A nanobody against a DUF3168 domain-containing protein

The surface this nanobody covered on its target, a DUF3168 domain-containing protein, was a stretch of beta strands and their neighbouring loops. Leucines, isoleucines and a tyrosine made part of it hydrophobic, with acidic and basic side chains scattered around them.

Target sequence: MLTELLELVADTAEKNCSLGTEISLEELPADGGIYAELGEGFTESVSYNKQEVKTIPVLFLCRHADQKRCLEQLCEIAGYLQGLKKYPQGKTFSWLDTTVAKEPSKIGRDEDGVYHYSCILNCKIYC

Starting nanobody: DVQLQASGGGSVQAGGSLRLSCVASQNILNFPLMGWYRQVPGSQRERVALITGDFAEYAGSVEGRFTISRDNAKNSIYLQMNNLKPEDSAVYYCRALSRRSYWGQGTQVTVSS

Backbone model:
């Protein structure tokens, strides 16, 4: 379920946003790129048949020498996923909604002069 | 070649407080994400808190009781743990992400009834 969610969210962003790169799920790319991982989720409700509504945060990190590129990419991801009226569905869950928990914003510049930006999206799922 | 040294664990009674520290061997400006995780023997490691820039996120089970913070001058992050419960007993690990994740060796927290 959670692995499928992360992959579906990343694939959806890759297919529908003009990122110019794949979203990495294993490492933060060395020379410009986008990385995603899940945060700690929580259960909002449990039905009589033990199905659940959960909120699962997805963190996106962007690393790039050009901070405008970081901001543009994360804003496109957040805007697209938040704005969907119908979400792609997983095999093990229904993707119901996406809200922005942390707006795309600058984290800082590392010692090599490379910029980092992040955002956090809350994915609401029924499983 | 990143080294993370976690410390500050110990034994306390339920309702008590502890403050964990994690010191990095390099400037923590190089880590866009840092966090605290915990593990009970026989279970998977669980995320407790993360910090990215000025934003902090917590597991639901610790929200309102734990606070993650960062001190760039000391190359450290901290986890202030208040109102501790026996369920919080675990080995706590700090994590730093740059191009890959680096992990500390862990510090034991034991909360007795």
């Amino acid at each position: 379920m959670l692995t499928e969610l992360l992959e579906l969210v990343a694939d959806t962003a890759e297919k529908n946003c003009s990122l110019g790169t794949e979203i990495s799920l294993e490492e933060l790319p060395a020379d410009g790129g986008i990385y995603a991982e899940l945060g700690e989720g929580f259960t909002e409700s449990v039905s009589y048949n033990k199905q659940e509504v959960k909120t699962i945060p997805v963190l996106f990190l962007c690393r790039h020498a050009d901070q405008k590129r970081c901001l543009e990419q994360l804003c496109e991801i957040a805007g697209y996923l938040q704005g969907l009226k119908k979400y792609p569905q997983g095999k093990t869950f229904s993707w119901l909604d996406t809200t922005v928990a942390k707006e795309p914003s600058k984290i800082g510049r590392d010692e090599d002069g490379v910029y980092h930006y992040s955002c956090i999206l809350n994915c609401k799922i029924y499983c | 070649d990143v080294q993370l040294q976690a410390s500050g664990g110990g034994s306390v009674q339920a309702g008590g407080s502890l403050r964990l520290s994690c010191v990095a061997s390099q400037n923590i400006l190089n880590f866009p994400l840092m966090g605290w995780y915990r593990q009970v023997p026989g279970s998977q490691r669980e995320r407790v808190a993360l910090i990215t820039g000025d934003f902090a996120e917590y597991a639901g089970s610790v929200e309102g009781r734990f606070t993650i913070s960062r001190d760039n001058a000391k190359n450290s992050i901290y986890l202030q743990m208040n109102n501790l419960k026996p369920e919080d007993s675990a080995v706590y690990y700090c994590r730093a992400l740059s191009r890959r994740s680096y992990w500390g060796q862990g510090t034991q927290v034991t909360v007795s009834s």

Every structure and binding effect described here was computed, and none was measured. Residues are numbered sequentially along each chain, not by an antibody scheme.

At the start, the binder's CDR1 touched target L28, L59, L61, E111 and H116. CDR2 lay across target E40, P57, L59, K102 and I120, while CDR3 and framework R47 met the region around target L28, Y35 and E37. Each step mutated the best design so far, called the current lead.

The first step combined P32S in CDR1 with S98W in CDR3. Of the two designs, the current lead was by far the better predicted binder. Binder P32 had rested on target L28, L61 and H116, while S98 only grazed target L28. The variant could not be placed reliably, so either the lost proline or the bulky tryptophan could have been responsible.

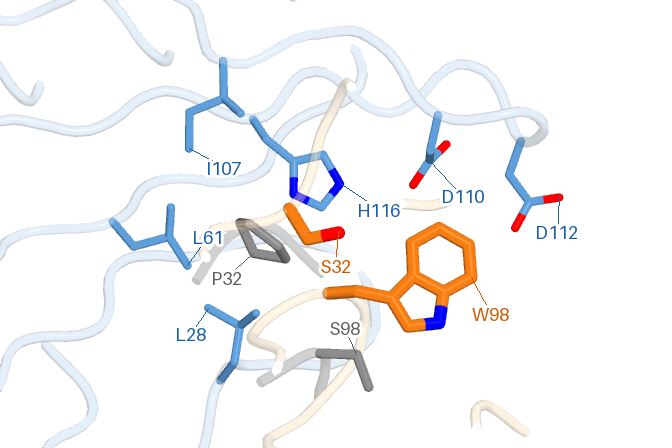
P32S and S98W near target L28, L61 and H116, with old side chains in gray, new ones in orange and target residues in blue. These views use one predicted model apiece and draw its polar contacts as dashes; the discussion ignores those that don't recur across predictions.

Next came F55Y in CDR2 with S101T in CDR3, and the prediction against the current lead was stronger binding. The tyrosine kept the phenylalanine's contacts with target K102 and I120, though not A101, and binder P32 traded target L28 for I107. Binder position 101 made no lasting contact in either form. The contacts did not clearly explain the gain or assign it to one mutation. Both were carried forward.

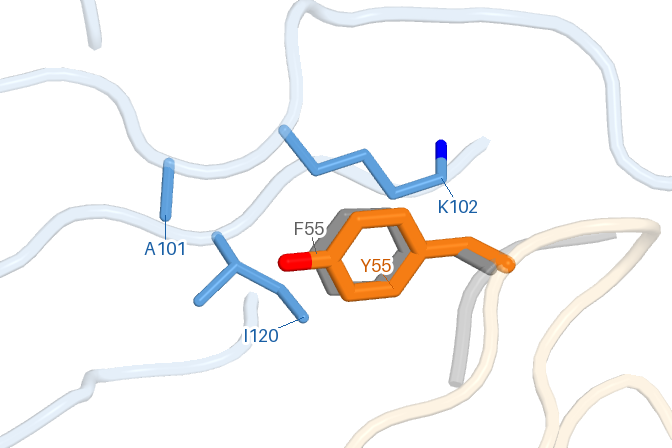
F55Y beside target A101, K102 and I120.

The E57Y variant, modelled with the target, appeared to bind more weakly. This CDR2 glutamate had only brushed target P57 and I120, whereas the tyrosine lay against target G39 and P57. However, binder R47 lost its salt bridge to target E37, and binder P32 left target I107. The ring may have gained local contact at the expense of the wider fit.

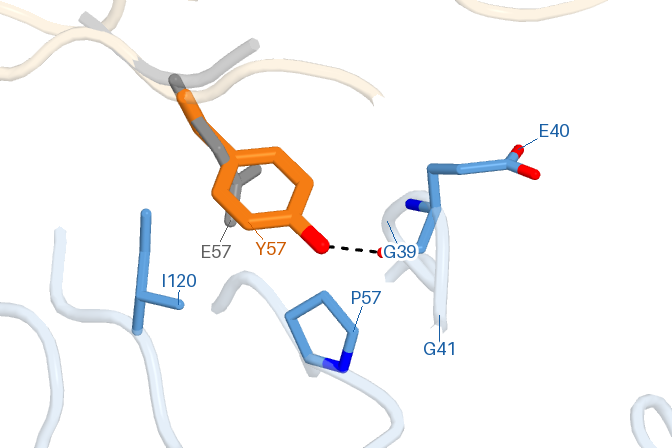
E57Y near target G39, E40 and P57.

N30T and L33P were tried together in CDR1, and the current lead was predicted to bind much better. Binder N30 had hydrogen-bonded to target E111, including its backbone, and L33 had lightly touched target E37, L59 and L61. No dependable complex emerged. Threonine has a shorter reach than asparagine and proline restricts the backbone, so either could have disturbed the loop.

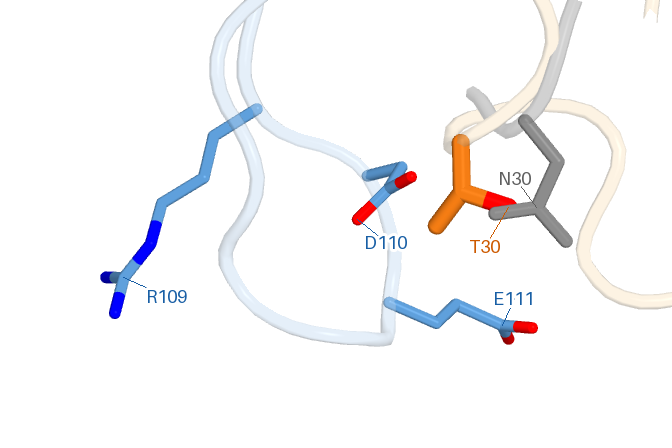
N30T, laid onto the earlier design's pose, near target R109, D110 and E111.

For L33K with Y55D, the prediction was far weaker binding, and the variant's position on the target was uncertain. Both mutations put charges near hydrophobic target residues, binder position 33 by L59 and L61 and position 55 by I120. Stripping water from a charge is costly, which may have outweighed any attraction to target E37 or K102.

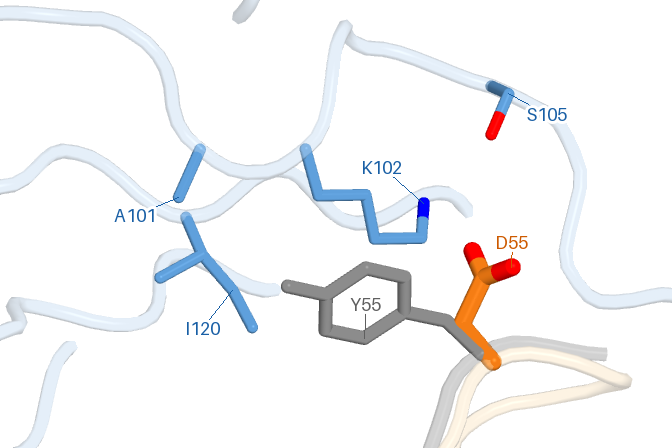
Y55D, laid onto the earlier design's pose, near target K102 and I120.

The R95K variant, changed in CDR3, looked a much weaker binder in the model. Lysine kept the salt bridge to target E37, but the backbone hydrogen bond between binder R99 and target L28 disappeared. Charge alone seemed insufficient. Arginine's broad, flat guanidinium group may have helped hold the loop in place.

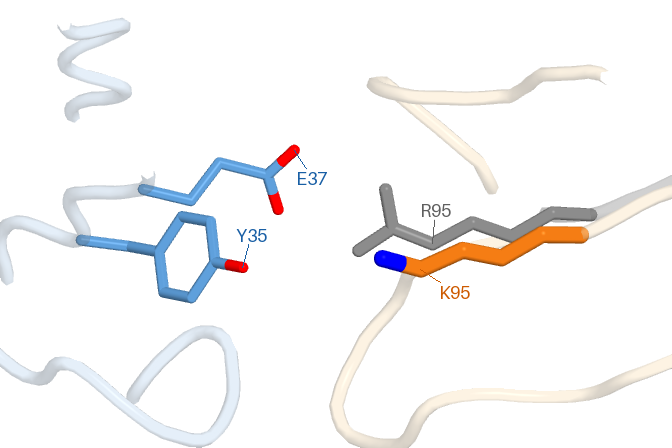
R95K beside target Y35 and E37.

Between P32N and the current lead, the prediction heavily favored the lead. The proline had nestled against target L61, I107 and H116, and the asparagine variant found no convincing placement. This single mutation suggested that the site suited a nonpolar ring, a constrained CDR1 backbone, or both.

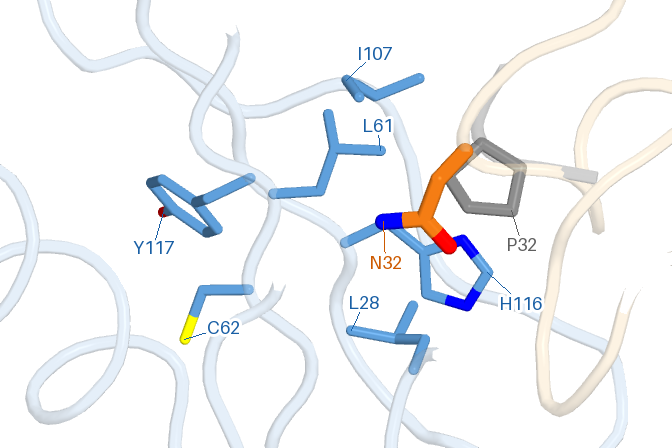
P32N near target L61, I107 and H116.

R95N with S98M, both in CDR3, was predicted to bind far more weakly. The model settled on no reliable arrangement. A short, neutral asparagine could not replace binder R95's salt bridge to target E37, a plausible cause, although methionine also added bulk where serine had skimmed target L28.

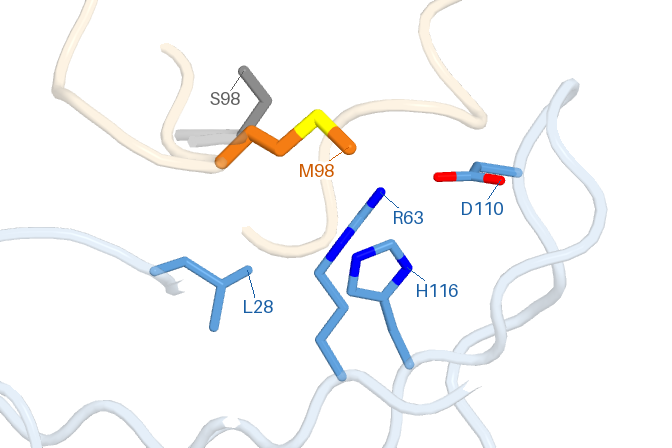
S98M, laid onto the earlier design's pose, near target L28 and R63.

The modelled T52S variant, altered in CDR2, appeared weaker. Threonine had pressed on target L59 and K102 and hydrogen-bonded to target S118. Serine, lacking the methyl group, made only glancing contact with target L61, I107 and S118. Binder P32 regained target L28, but R99 lost its backbone bond there. The methyl may have helped seat CDR2.

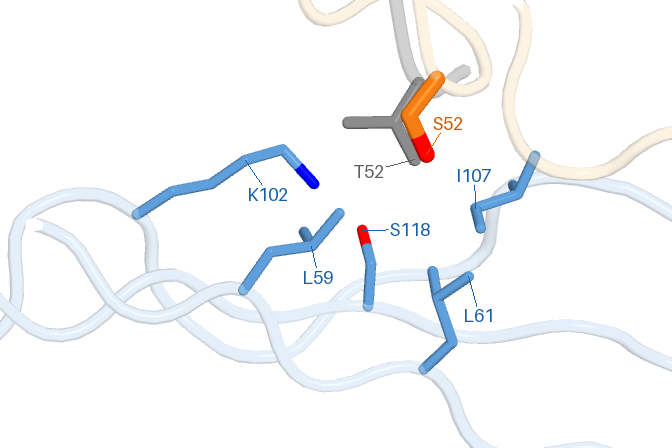
T52S near target L59, K102 and S118.

L97F and R100Y put aromatic rings into CDR3, and the current lead was much the better predicted binder. Binder L97 had leaned on target Y35, and R100 had lain loosely by acidic target E27. With no trustworthy model of the complex, crowding and lost positive charge both remained possible explanations.

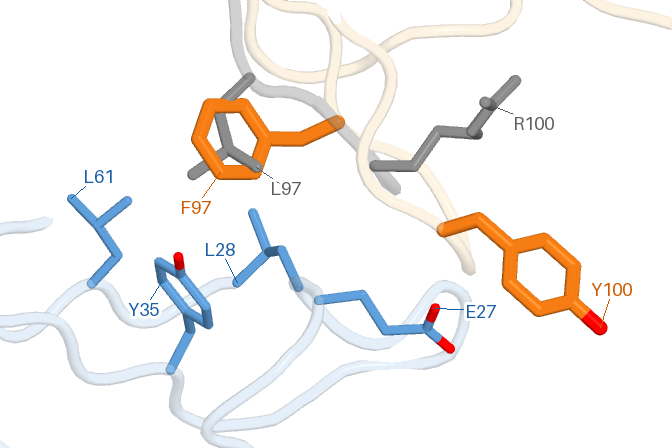
L97F and R100Y near target E27, L28 and Y35.

P32L was paired with Y55F, a return to the starting residue, and predicted binding was weaker. Binder L32 kept target L61 and H116, and reached target L28 and R63 instead of I107. Binder F55 made the same contacts as the tyrosine. Elsewhere, binder E57 gained a hydrogen bond to target E40's backbone, but binder R99 came close to target R63, a like-charge pairing that may have contributed to the decline.

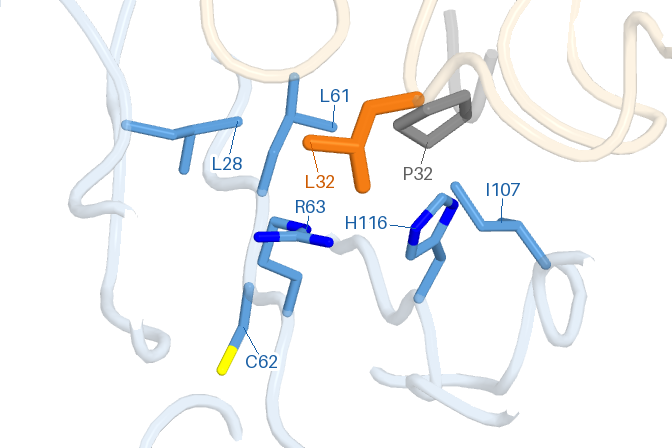
P32L near target L28, L61, R63 and H116.

The E57N variant appeared a stronger binder when modelled. Asparagine fitted against target G39 and E40 and hydrogen-bonded to the E40 backbone, while binder R47 gained a salt bridge to E40. Removing a negative charge beside that glutamate probably helped. Binder L33 settled onto target L61 and P32 moved from target I107 to L28. Binder T52 lost its hold on target K102 and S118, so those contacts were apparently dispensable here. This variant became the current lead.

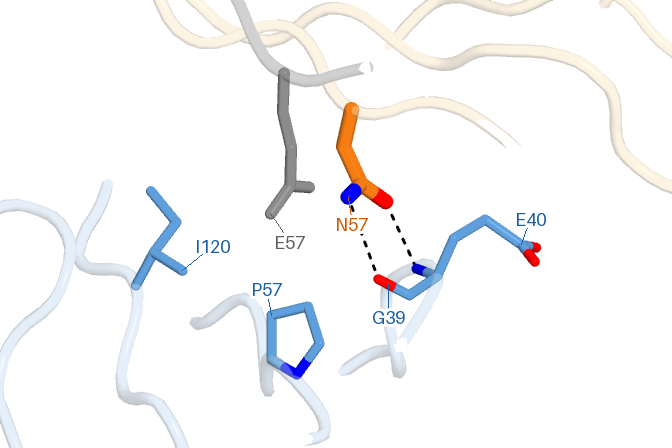
E57N beside target G39, E40 and P57.

R99E and R100S followed in CDR3, and the variant was a better predicted binder than the current lead. Binder R99 had rested on target A30, whereas the glutamate formed a salt bridge with target R63. Binder position 100 stayed in only faint contact with target E27. The new charge pair was the likelier explanation, but neither mutation was tested alone. Both were kept.

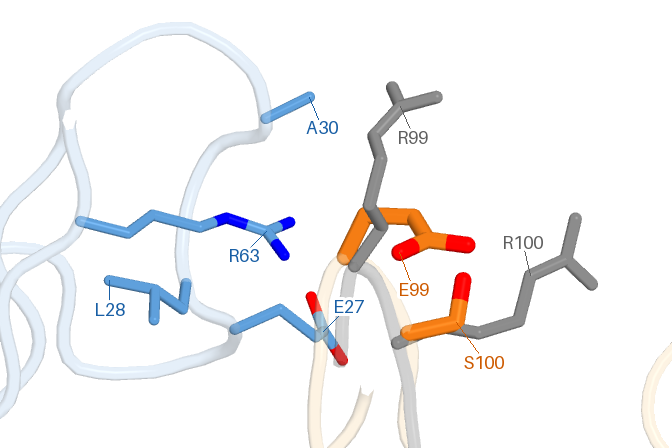
R99E and R100S near target E27, A30 and R63.

For N57D with L97F, the prediction was much weaker binding, with no well-defined complex. Aspartate returned a negative charge to the vicinity of target E40 and lacked the side-chain hydrogen-bond donor of binder N57. Phenylalanine again enlarged the residue facing target Y35. Their effects could not be separated.

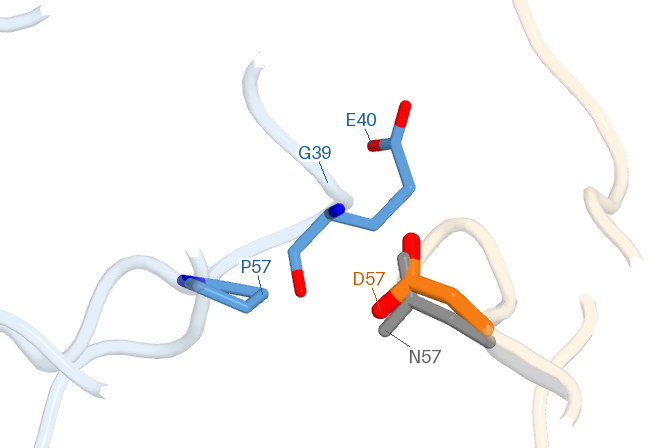
N57D, laid onto the earlier design's pose, near target G39, E40 and P57.

The variant combining Y55E and N57D looked far weaker in the model. Binder E55 touched target K102 in place of I120, and D57 drew away from target G39 and E40, losing the backbone hydrogen bond. Binder L50 lost target L59, and binder D54 lost its salt bridge to target K102. Added acids seemed to suit CDR2 poorly, even with a target lysine nearby.

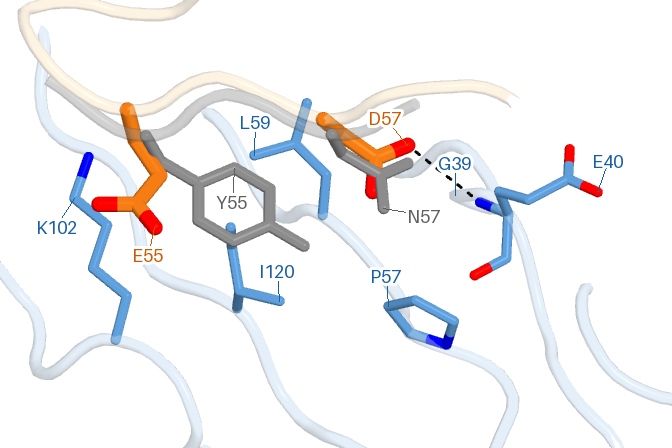
Y55E and N57D near target E40, K102 and I120.

Of Y55L and the current lead, the lead was predicted to bind far better. The tyrosine had lain on target I120, and the leucine variant could not be positioned with any certainty. Since leucine is also hydrophobic, the site seemed to need the breadth or flat shape of an aromatic ring.

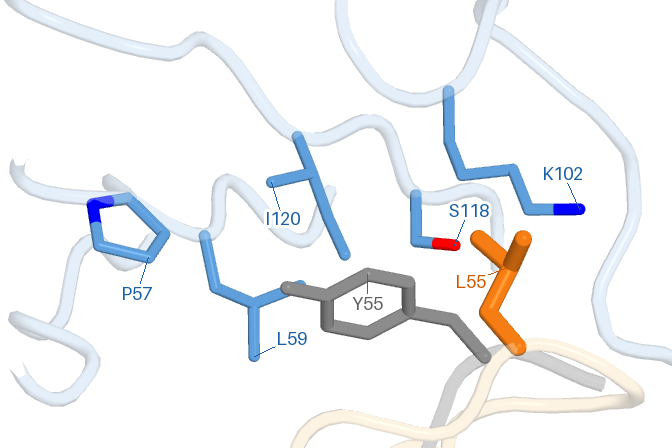
Y55L near target L59, K102 and I120.

L33F was predicted to bind much more weakly. Leucine had contacted target L61, and the larger ring also reached target Y35, E37 and L59. Binder Y55 picked up target L59, but binder R47 and A59 lost their packing on target G39 and E40, respectively. The ring may have propped that edge of the interface open, showing how added contact can accompany a poorer fit.

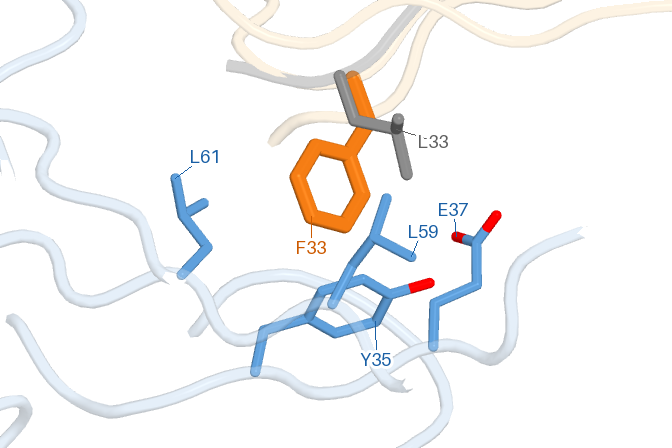
L33F among target Y35, E37, L59 and L61.

The modelled N57R variant appeared a far weaker binder. Arginine touched target E40 and I120 but formed no salt bridge and gave up the backbone hydrogen bond. Although binder L33 and Y55 gained contacts, binder L50, D54 and A59 lost theirs with target L59, K102 and E40, respectively. As with tyrosine at this position, a large side chain seemed to unsettle its neighbours.

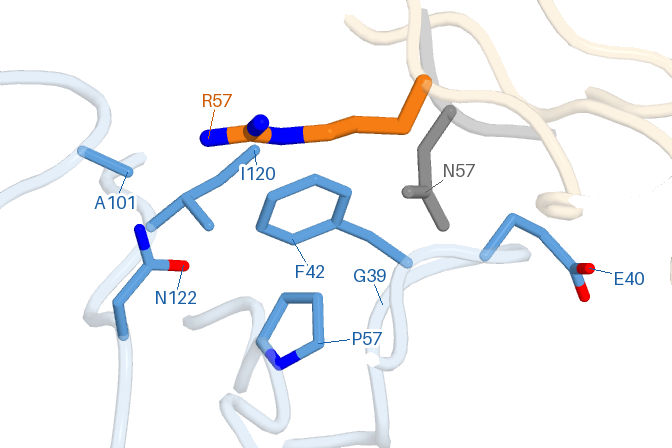
N57R near target G39, E40 and I120.

The best design overall carried F55Y, E57N, R99E, R100S and S101T. It was predicted to bind far better than the starting nanobody, with a confidently modelled interface.

Final sequence: DVQLQASGGGSVQAGGSLRLSCVASQNILNFPLMGWYRQVPGSQRERVALITGDYANYAGSVEGRFTISRDNAKNSIYLQMNNLKPEDSAVYYCRALSESTYWGQGTQVTVSS

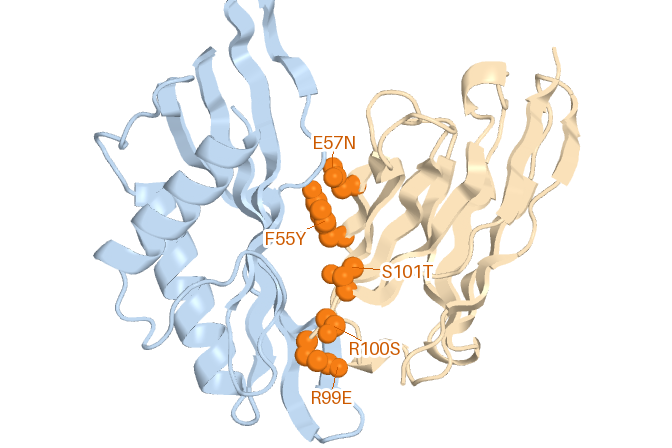
The final complex, with the target in pale blue, the binder in pale orange and side chains that differ from the start as orange spheres.

For the target's hydrophobic patch, the predictions favored closely fitted side chains: binder P32 on target L61 and H116, L33 on L61, and an aromatic residue at binder position 55 on target I120. Binder L50 and L97 covered target L59 and Y35, and threonine was preferred to serine at binder position 52.

Around that patch, they favored well-placed polar partners. Binder R95 paired with target E37, binder R47 with target E37 and E40, binder D54 with target K102, and binder E99 with target R63. Small, neutral asparagines at binder positions 57 and 30 hydrogen-bonded to the backbone of target E40 and E111, respectively.

Single mutations argued against asparagine at binder position 32, phenylalanine at 33, leucine at 55, bulky residues at 57 and lysine at 95. Paired mutations argued less directly against acids at 55 and 57 and phenylalanine at 97. Throughout, the predictions favored side chains that matched the local shape as well as the local charge.